# A minibinder against the molybdenum-pterin-binding protein Mop

A lysine projects from one strand of the molybdenum-pterin-binding protein Mop, placing a positive charge beside a hydrophobic patch of valine and leucine. This surface, with an adjoining loop, is the target of a helical minibinder of 87 residues. All structures and binding outcomes described here are predicted by computation, and none is measured.

Target sequence: MKLSARNALKGKVVDISKGQVVAKVKVDVGGQFITSLISIEAIEDLALKVGDDVSAIIKASEVIIGK

Starting binder sequence: SNNGILSAAVVDLMIEIARKVVKMGSIKDMKNYIKKEMRKNGVDSKKIFDALFEAVKEIMANPKIKEDEIKFLNIIELTYEKLKALQ

The predicted pose of the binder on its target:
Amino acid sequence: MKLSARNALKGKVVDISKGQVVAKVKVDVGGQFITSLISIEAIEDLALKVGDDVSAIIKASEVIIGK
Amino acid sequence: SNNGILSAAVVDLMIEIARKVVKMGSIKDMKNYIKKEMRKNGVDSKKIFDALFEAVKEIMANPKIKEDEIKFLNIIELTYEKLKALQ
Repeated sequence: MKLSARNALKGKVVDISKGQVVAKVKVDVGGQFITSLISIEAIEDLALKVGDDVSAIIKASEVIIGK
Repeated sequence: SNNGILSAAVVDLMIEIARKVVKMGSIKDMKNYIKKEMRKNGVDSKKIFDALFEAVKEIMANPKIKEDEIKFLNIIELTYEKLKALQ
């Protein structure tokens, strides 16, 4: 699948914490972590598991710079 | 699983709504935004609106929940629990 996004960070899923309708997915992107909140259906559709190689895809407008 | 209580499309909409409302400072603005986004996306359900808005009010008023990520998670899950209780 091709996605049009400015930020695509390759990483590995290190944790999946499931609620009833939403899951929190932690991705290691080369020694730092990104958290994603996705539906349980998305977990099932992707057959997402800890250890999977993934891309963290972020719209440029959602990246905030802190100093 | 949610057993069809909330469609995947509605869950995705709630995620996007919760992402914005946790950063708002006014309950009135939160209410208006939820109404607007649900209508814009063809979700015309008083039951879903009421559950989501009540969950937003409860979580945003809770002084023990400070982090936006935790508010966000709790809003979505509490909405589901409120809808499940109506079954």

At the start, the binder's helix 4 lays Phe72 and Leu73 against target Leu37, Ile76 against target Val22, and Glu77 and Tyr80 along the target's Gly19 to Val21 loop. From helix 1, Ala8, Val11 and Ile15 reach the target's Glu41, Ser39, Ile38 and Val22. Binder Glu69 and Lys20 form salt bridges with target Lys24 and Glu62, respectively. Each variant is made from the current lead, initially this design, and compared with it.

Variant 1. Mutating Asp12 to Ala in helix 1 gives a binder that is predicted to bind more weakly. The aspartate only grazes target Ser39, and the variant has no reliable placement on the target, so the contacts do not explain the loss. Asp12 stays.

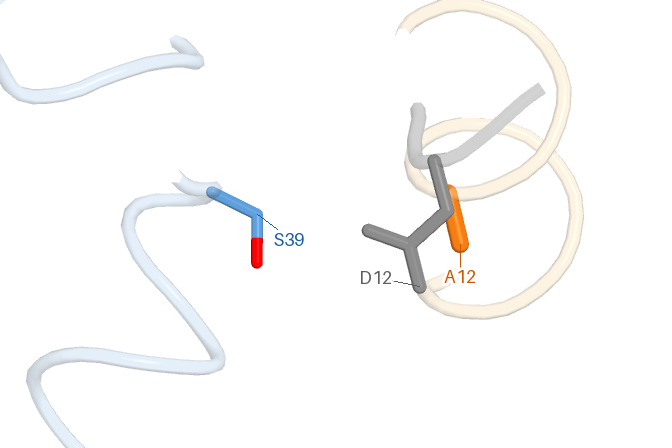
Asp12 to Ala near target Ser39, with the old side chain gray, the new one orange and target residues blue, as in all close-ups. The close-ups each come from a single predicted structure, whose polar contacts are dashed; only those that persist from model to model count as bonds in the text.

Variant 2. With Tyr80 changed to Asn in helix 4, predicted binding is weaker. The tyrosine lies against Gln20 and Val21 of the target loop. The variant cannot be positioned with confidence, but a short polar amide would probably cover much less of that surface than an aromatic ring.

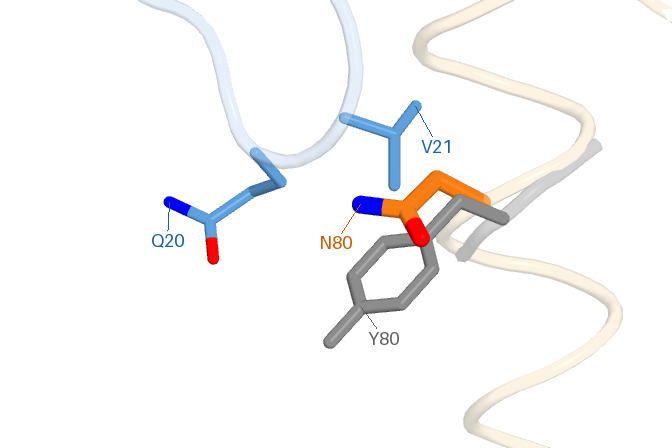
Tyr80 to Asn by target Gln20 and Val21, with the variant laid onto the earlier design's pose.

Variant 3. Phe72 to Tyr and Ile76 to Phe, both in helix 4, together weaken predicted binding. The original residues meet target Leu37 and Val22, respectively, and no dependable binding mode emerges for their replacements. Either the added hydroxyl or the bulkier ring could be responsible.

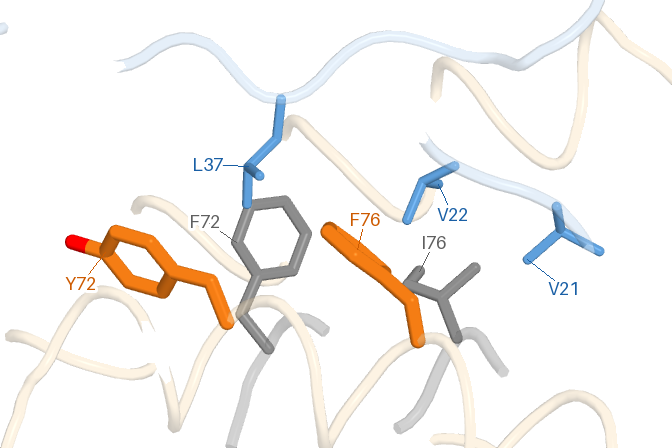
Ile76 to Phe and Phe72 to Tyr, with target Val21, Val22 and Leu37.

Variant 4. A binder carrying Ala8 to Asn in helix 1 and Ile76 to Trp in helix 4 is predicted to bind more weakly. Ala8 sits against target Glu41 and Ile76 against target Val22, while the variant's contacts are uncertain. Position 76 may lack room for an aromatic ring, though neither ring is tested alone.

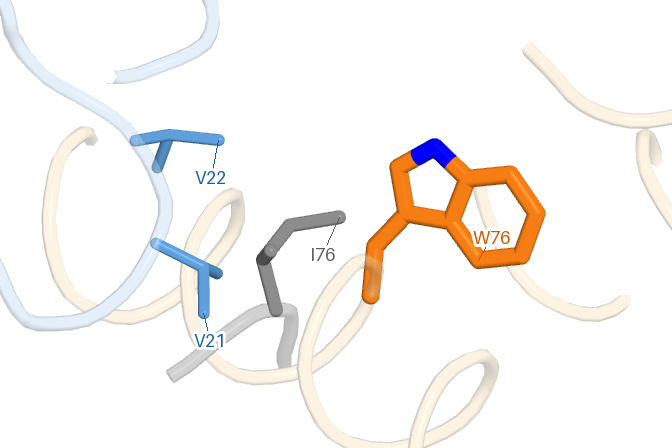
Ile76 to Trp beside target Val21 and Val22.

Variant 5. When Leu73 in helix 4 becomes Phe, the design is predicted to bind more tightly. Leucine reaches only target Leu37, whereas phenylalanine also spans the target's Lys18, Gly19 and Val22. The broad ring plausibly buries more of this largely nonpolar surface. Binder Ile15 also gains contact with target Leu37, and binder Glu77 settles against target Val22. This variant becomes the current lead.

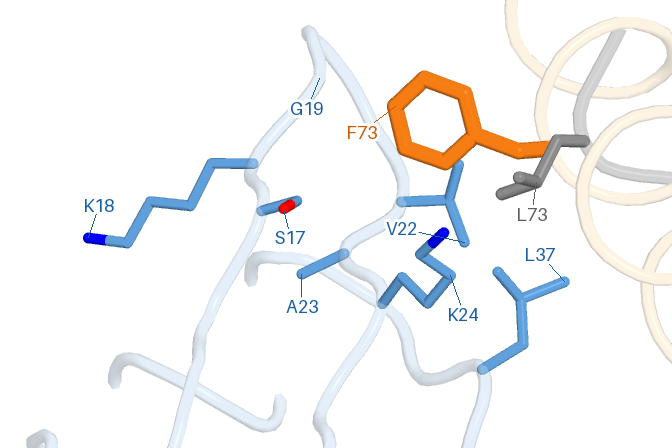
Leu73 to Phe among target residues including Lys18, Gly19, Val22 and Leu37.

Variant 6. Glu69 to Pro and Ile70 to Asp, in the loop before helix 4, yield tighter predicted binding. The salt bridge to target Lys24 passes from position 69 to Asp70, which also rests against the lysine. Neither the old isoleucine nor the new proline has a lasting target contact. The backbone of binder Ala8 gains a hydrogen bond to target Glu41, while binder Ile15 leaves target Val22 and Ile38. A better placed charge or a stiffer loop may account for the gain, and both mutations are carried forward.

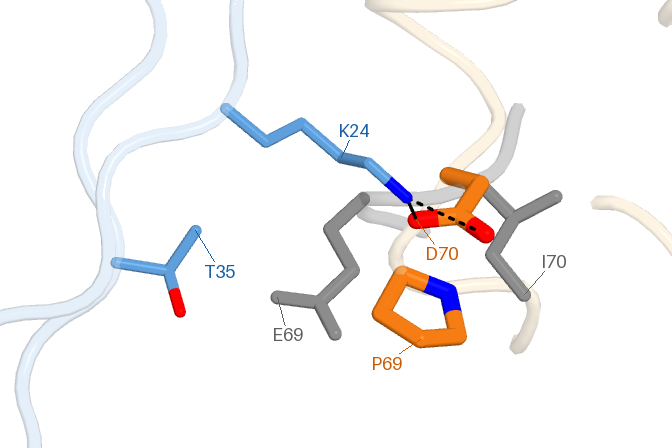
Glu69 to Pro and Ile70 to Asp, with target Lys24 and Thr35.

Variant 7. The Phe72 to Ile variant is predicted to bind more weakly. In the current lead the ring merely brushes target Leu37, and isoleucine engages it more fully. Contacts appear elsewhere, including a salt bridge from binder Lys23 to target Glu62, but binder Ala8 loses target Glu41 and binder Ile15 loses target Leu37. Closer packing here may come at the expense of helix 1.

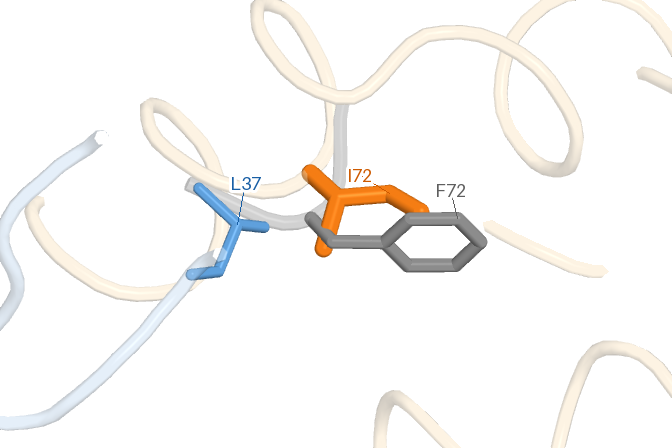
Phe72 to Ile next to target Leu37.

Variant 8. Replacing Asp70 with Trp makes predicted binding far weaker. The indole lies against target Lys24 and Thr35, but the salt bridge is gone. Extra contact area is apparently a poor substitute for a polar partner to the lysine's ammonium group.

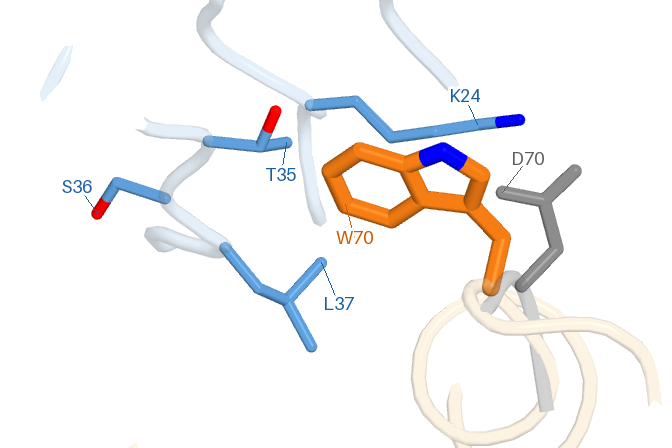
Asp70 to Trp, with target Lys24, Thr35, Ser36 and Leu37.

Variant 9. With Phe73 mutated to Glu, the binder is expected to bind more weakly. The ring in the current lead covers target Gly19, Val22, Lys24 and Leu37. Glutamate keeps all but Gly19 and adds a salt bridge to the lysine. That pairing probably fails to repay the cost of stripping water from a carboxylate between hydrophobic side chains.

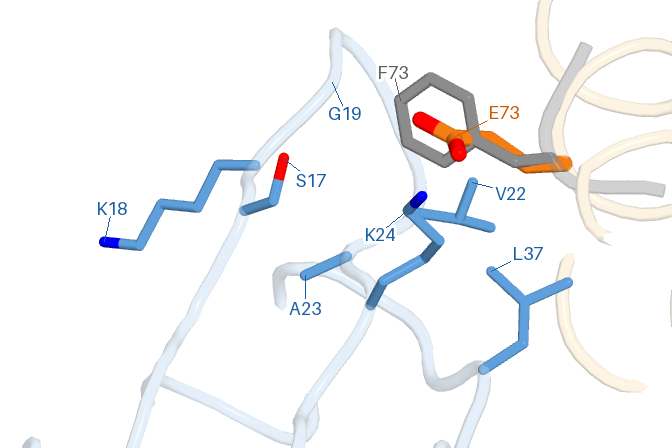
Phe73 to Glu among target residues including Gly19, Val22, Lys24 and Leu37.

Variant 10. Ser7 to Arg, just ahead of helix 1, lowers predicted affinity. Serine has only a marginal contact with target Glu41, while arginine leans on target Val21. Binder Val11, Pro69 and Phe72 gain contacts, yet Ala8 and Ile15 lose target Glu41 and Leu37, as in variant 7. The long side chain may draw helix 1 into a less favorable position.

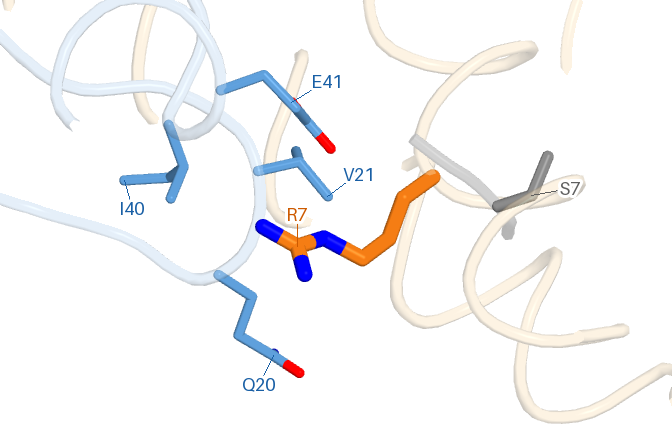
Ser7 to Arg near target Val21 and Glu41, with the old binder laid onto the new pose.

Variant 11. Changing Asp70 to Glu leaves predicted binding about the same. The longer acid keeps the salt bridge to target Lys24, though it no longer nestles against that residue. Binder Ala8 loses its hydrogen bond to target Glu41 at no evident cost. The loop seems to accommodate either length, and Asp70 is retained.

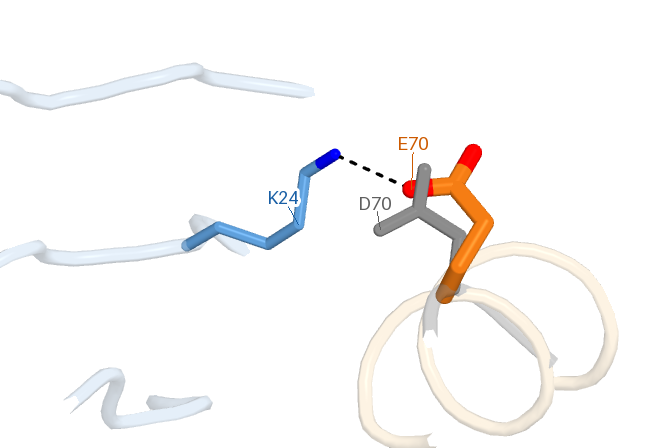
Asp70 to Glu beside target Lys24.

Variant 12. On mutation of Glu77 to Pro in helix 4, the design is predicted to bind far more weakly. The glutamate fits against the target loop and hydrogen bonds to the backbone of its Gln20 and Val21 and the following Val22. The variant finds no trustworthy placement. Proline's side chain cannot make these bonds and tends to disrupt helices, and both effects may contribute.

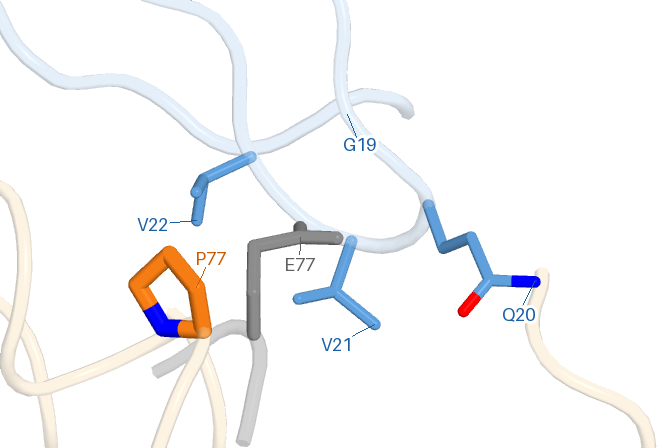
Glu77 to Pro, with target Gly19, Gln20, Val21 and Val22.

Variant 13. The Asp70 to Asn variant is predicted to bind about as tightly as the current lead. A hydrogen bond to target Lys24 replaces the salt bridge, and the hydrogen bond from binder Ala8 again disappears. Taken with the glutamate and tryptophan results, this suggests that the lysine needs an oxygen acceptor more than a full negative charge. Asp70 stays.

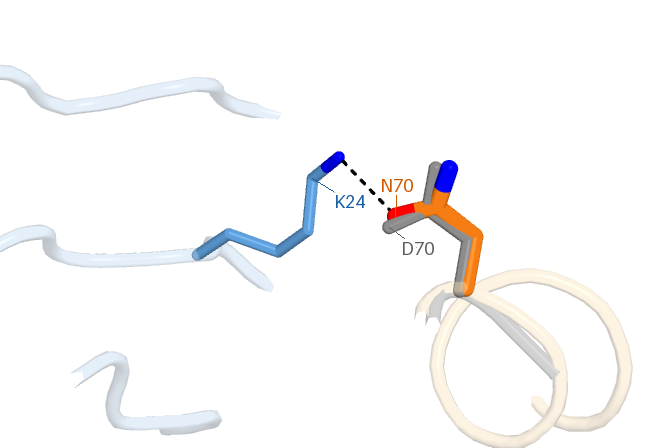
Asp70 to Asn beside target Lys24.

Variant 14. Ile15 to Leu in helix 1 causes a large drop in predicted affinity. Isoleucine touches target Leu37, whereas leucine meets target Val21 and Ser39 as the whole binder shifts. Binder Pro69, Phe72 and Ile76 pick up contacts, but Ala8 parts from target Glu41. Since the two side chains are isomers, the position of the branch seems to govern how the helix seats.

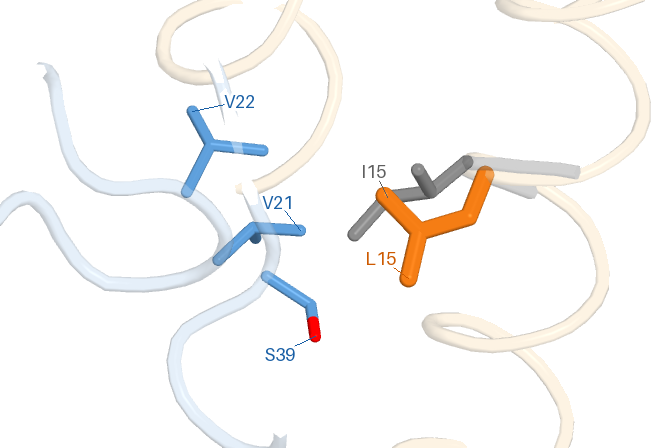
Ile15 to Leu near target Val21, Val22 and Ser39, with the old binder laid onto the new pose.

Variant 15. With Phe72 changed to Glu, the binder is predicted to bind more tightly. Both side chains only skim target Leu37. Elsewhere, binder Ile15 regains target Val22 and Ile38, while binder Ala8 gives up its hydrogen bond. The benefit is probably indirect, with removal of a bulky hydrophobic group letting helix 1 settle. This variant becomes the current lead.

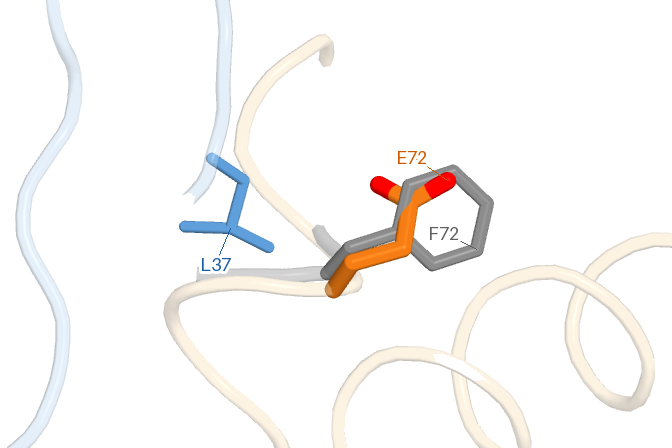
Phe72 to Glu next to target Leu37.

Variant 16. Combining Asn2 to Tyr, near the amino terminus, with Glu77 to Phe gives far weaker predicted binding. Tyr2 keeps the contact with target Val21 and adds target Ile40 and a hydrogen bond to the backbone of target Glu41. Phe77 makes no persistent contact, and target Ser39 trades binder Val11 for Ile15. Loss of the glutamate's hydrogen bonds is the likeliest cause, consistent with variant 12, although these mutations are not tested separately.

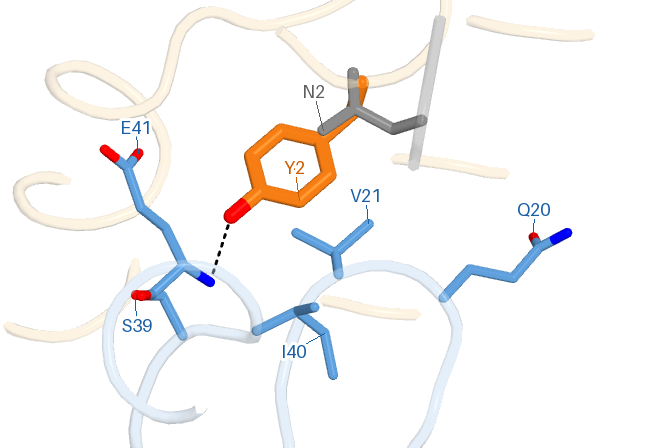
Asn2 to Tyr among target residues including Val21, Ile40 and Glu41.

Variant 17. Val11 to Tyr in helix 1 and Glu81 to Asn in helix 4 produce a design predicted to bind far more weakly. Valine rests on target Ser39, but tyrosine lies against target Val21, which binder Asn2 no longer touches. Asn81 turns a glancing contact with target Gln20 into a hydrogen bond. Crowding by the tyrosine is plausible, but the loss cannot be assigned to either mutation.

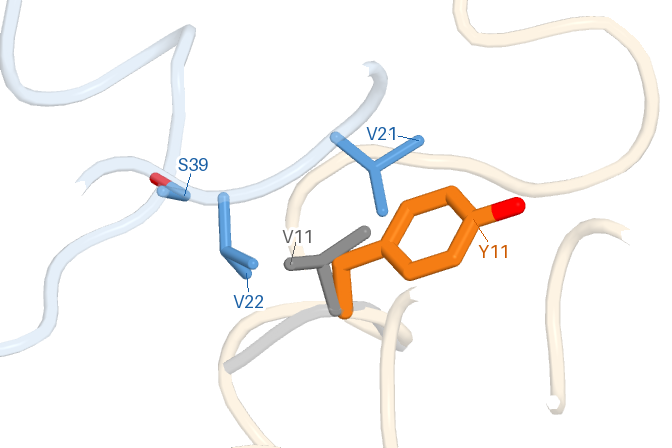
Val11 to Tyr, with target Val21, Val22 and Ser39.

Variant 18. Mutating Phe73 to Val weakens predicted binding. Valine still meets target Lys24 and Leu37 but falls short of target Gly19 and Val22. Leucine, glutamate and valine all miss the glycine and all rank below phenylalanine, which suggests that the ring's reach matters along with its hydrophobicity.

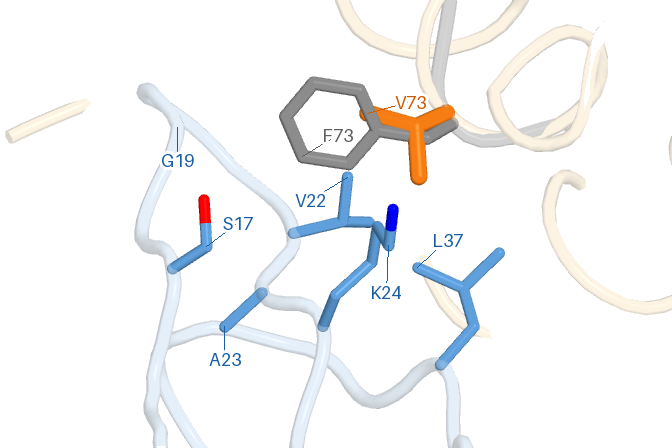
Phe73 to Val among target residues including Gly19, Val22, Lys24 and Leu37.

Variant 19. After mutation of Glu72 to Ala, predicted binding is essentially unchanged. Alanine likewise makes scant contact with target Leu37. Binder Ile15 adds target Ser39, and binder Asp70 sits less closely on target Lys24 while keeping its salt bridge. The gain in variant 15 therefore probably reflects removing the ring more than adding a charge. Glu72 is retained.

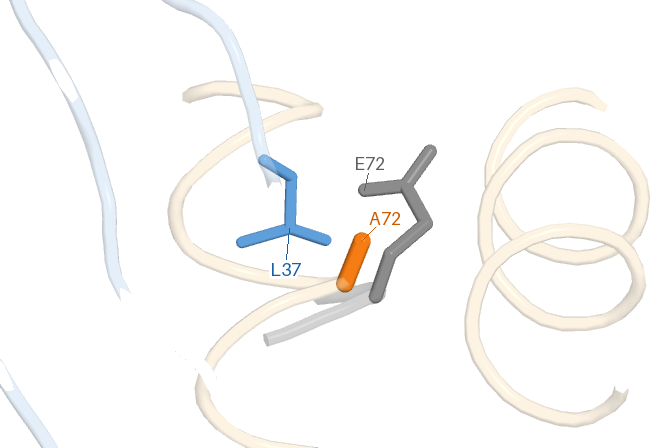
Glu72 to Ala next to target Leu37.

The best design overall is variant 15, which carries Glu69 to Pro, Ile70 to Asp, Phe72 to Glu and Leu73 to Phe. It is predicted to bind far more tightly than the starting design, and its interface is modelled with confidence.

Final binder sequence: SNNGILSAAVVDLMIEIARKVVKMGSIKDMKNYIKKEMRKNGVDSKKIFDALFEAVKEIMANPKIKEDPDKEFNIIELTYEKLKALQ

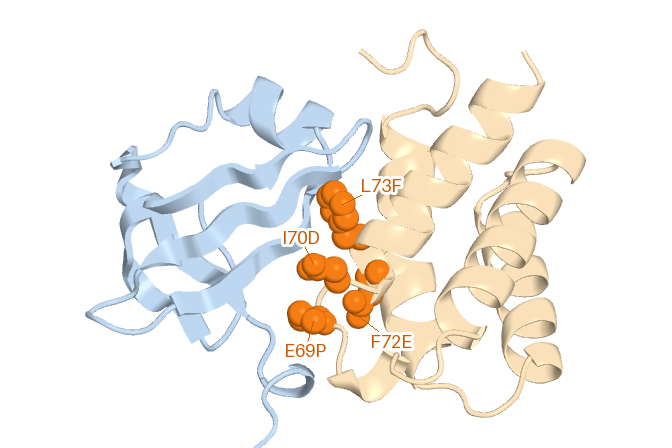
The whole final complex, with the target pale blue, the binder pale orange and the side chains that differ from the start as orange spheres.

Against this target, the predictions favor a binder that covers the hydrophobic patch and satisfies the polar groups around it. Phenylalanine at binder position 73 spans target Gly19, Val22, Lys24 and Leu37. Glutamate at 77 hydrogen bonds to the target backbone from Gln20 to Val22, flanked by binder Ile76 and Tyr80. With Pro69 in place, position 70 can offer Asp, Glu or Asn to target Lys24. Position 72 makes little direct contact and does better with Glu or Ala than with Phe or Ile.

On helix 1, the favored design keeps compact side chains: Ala8 against target Glu41, Val11 against target Ser39, and the β-branched Ile15 across target Val22, Leu37 and Ile38. Binder Arg19 hydrogen bonds to the backbone of target Leu37, and binder Asp12 is preferred to alanine despite its slight contact.

The predictions argue most strongly against replacing binder Glu77, putting leucine at 15 or putting tryptophan at 70. They also disfavor smaller or charged residues at 73, asparagine at 80 and arginine at 7. Aromatic rings at 11 and 76 look risky, though that evidence comes only from paired mutations. An added contact is no assurance of tighter predicted binding, especially when it displaces others.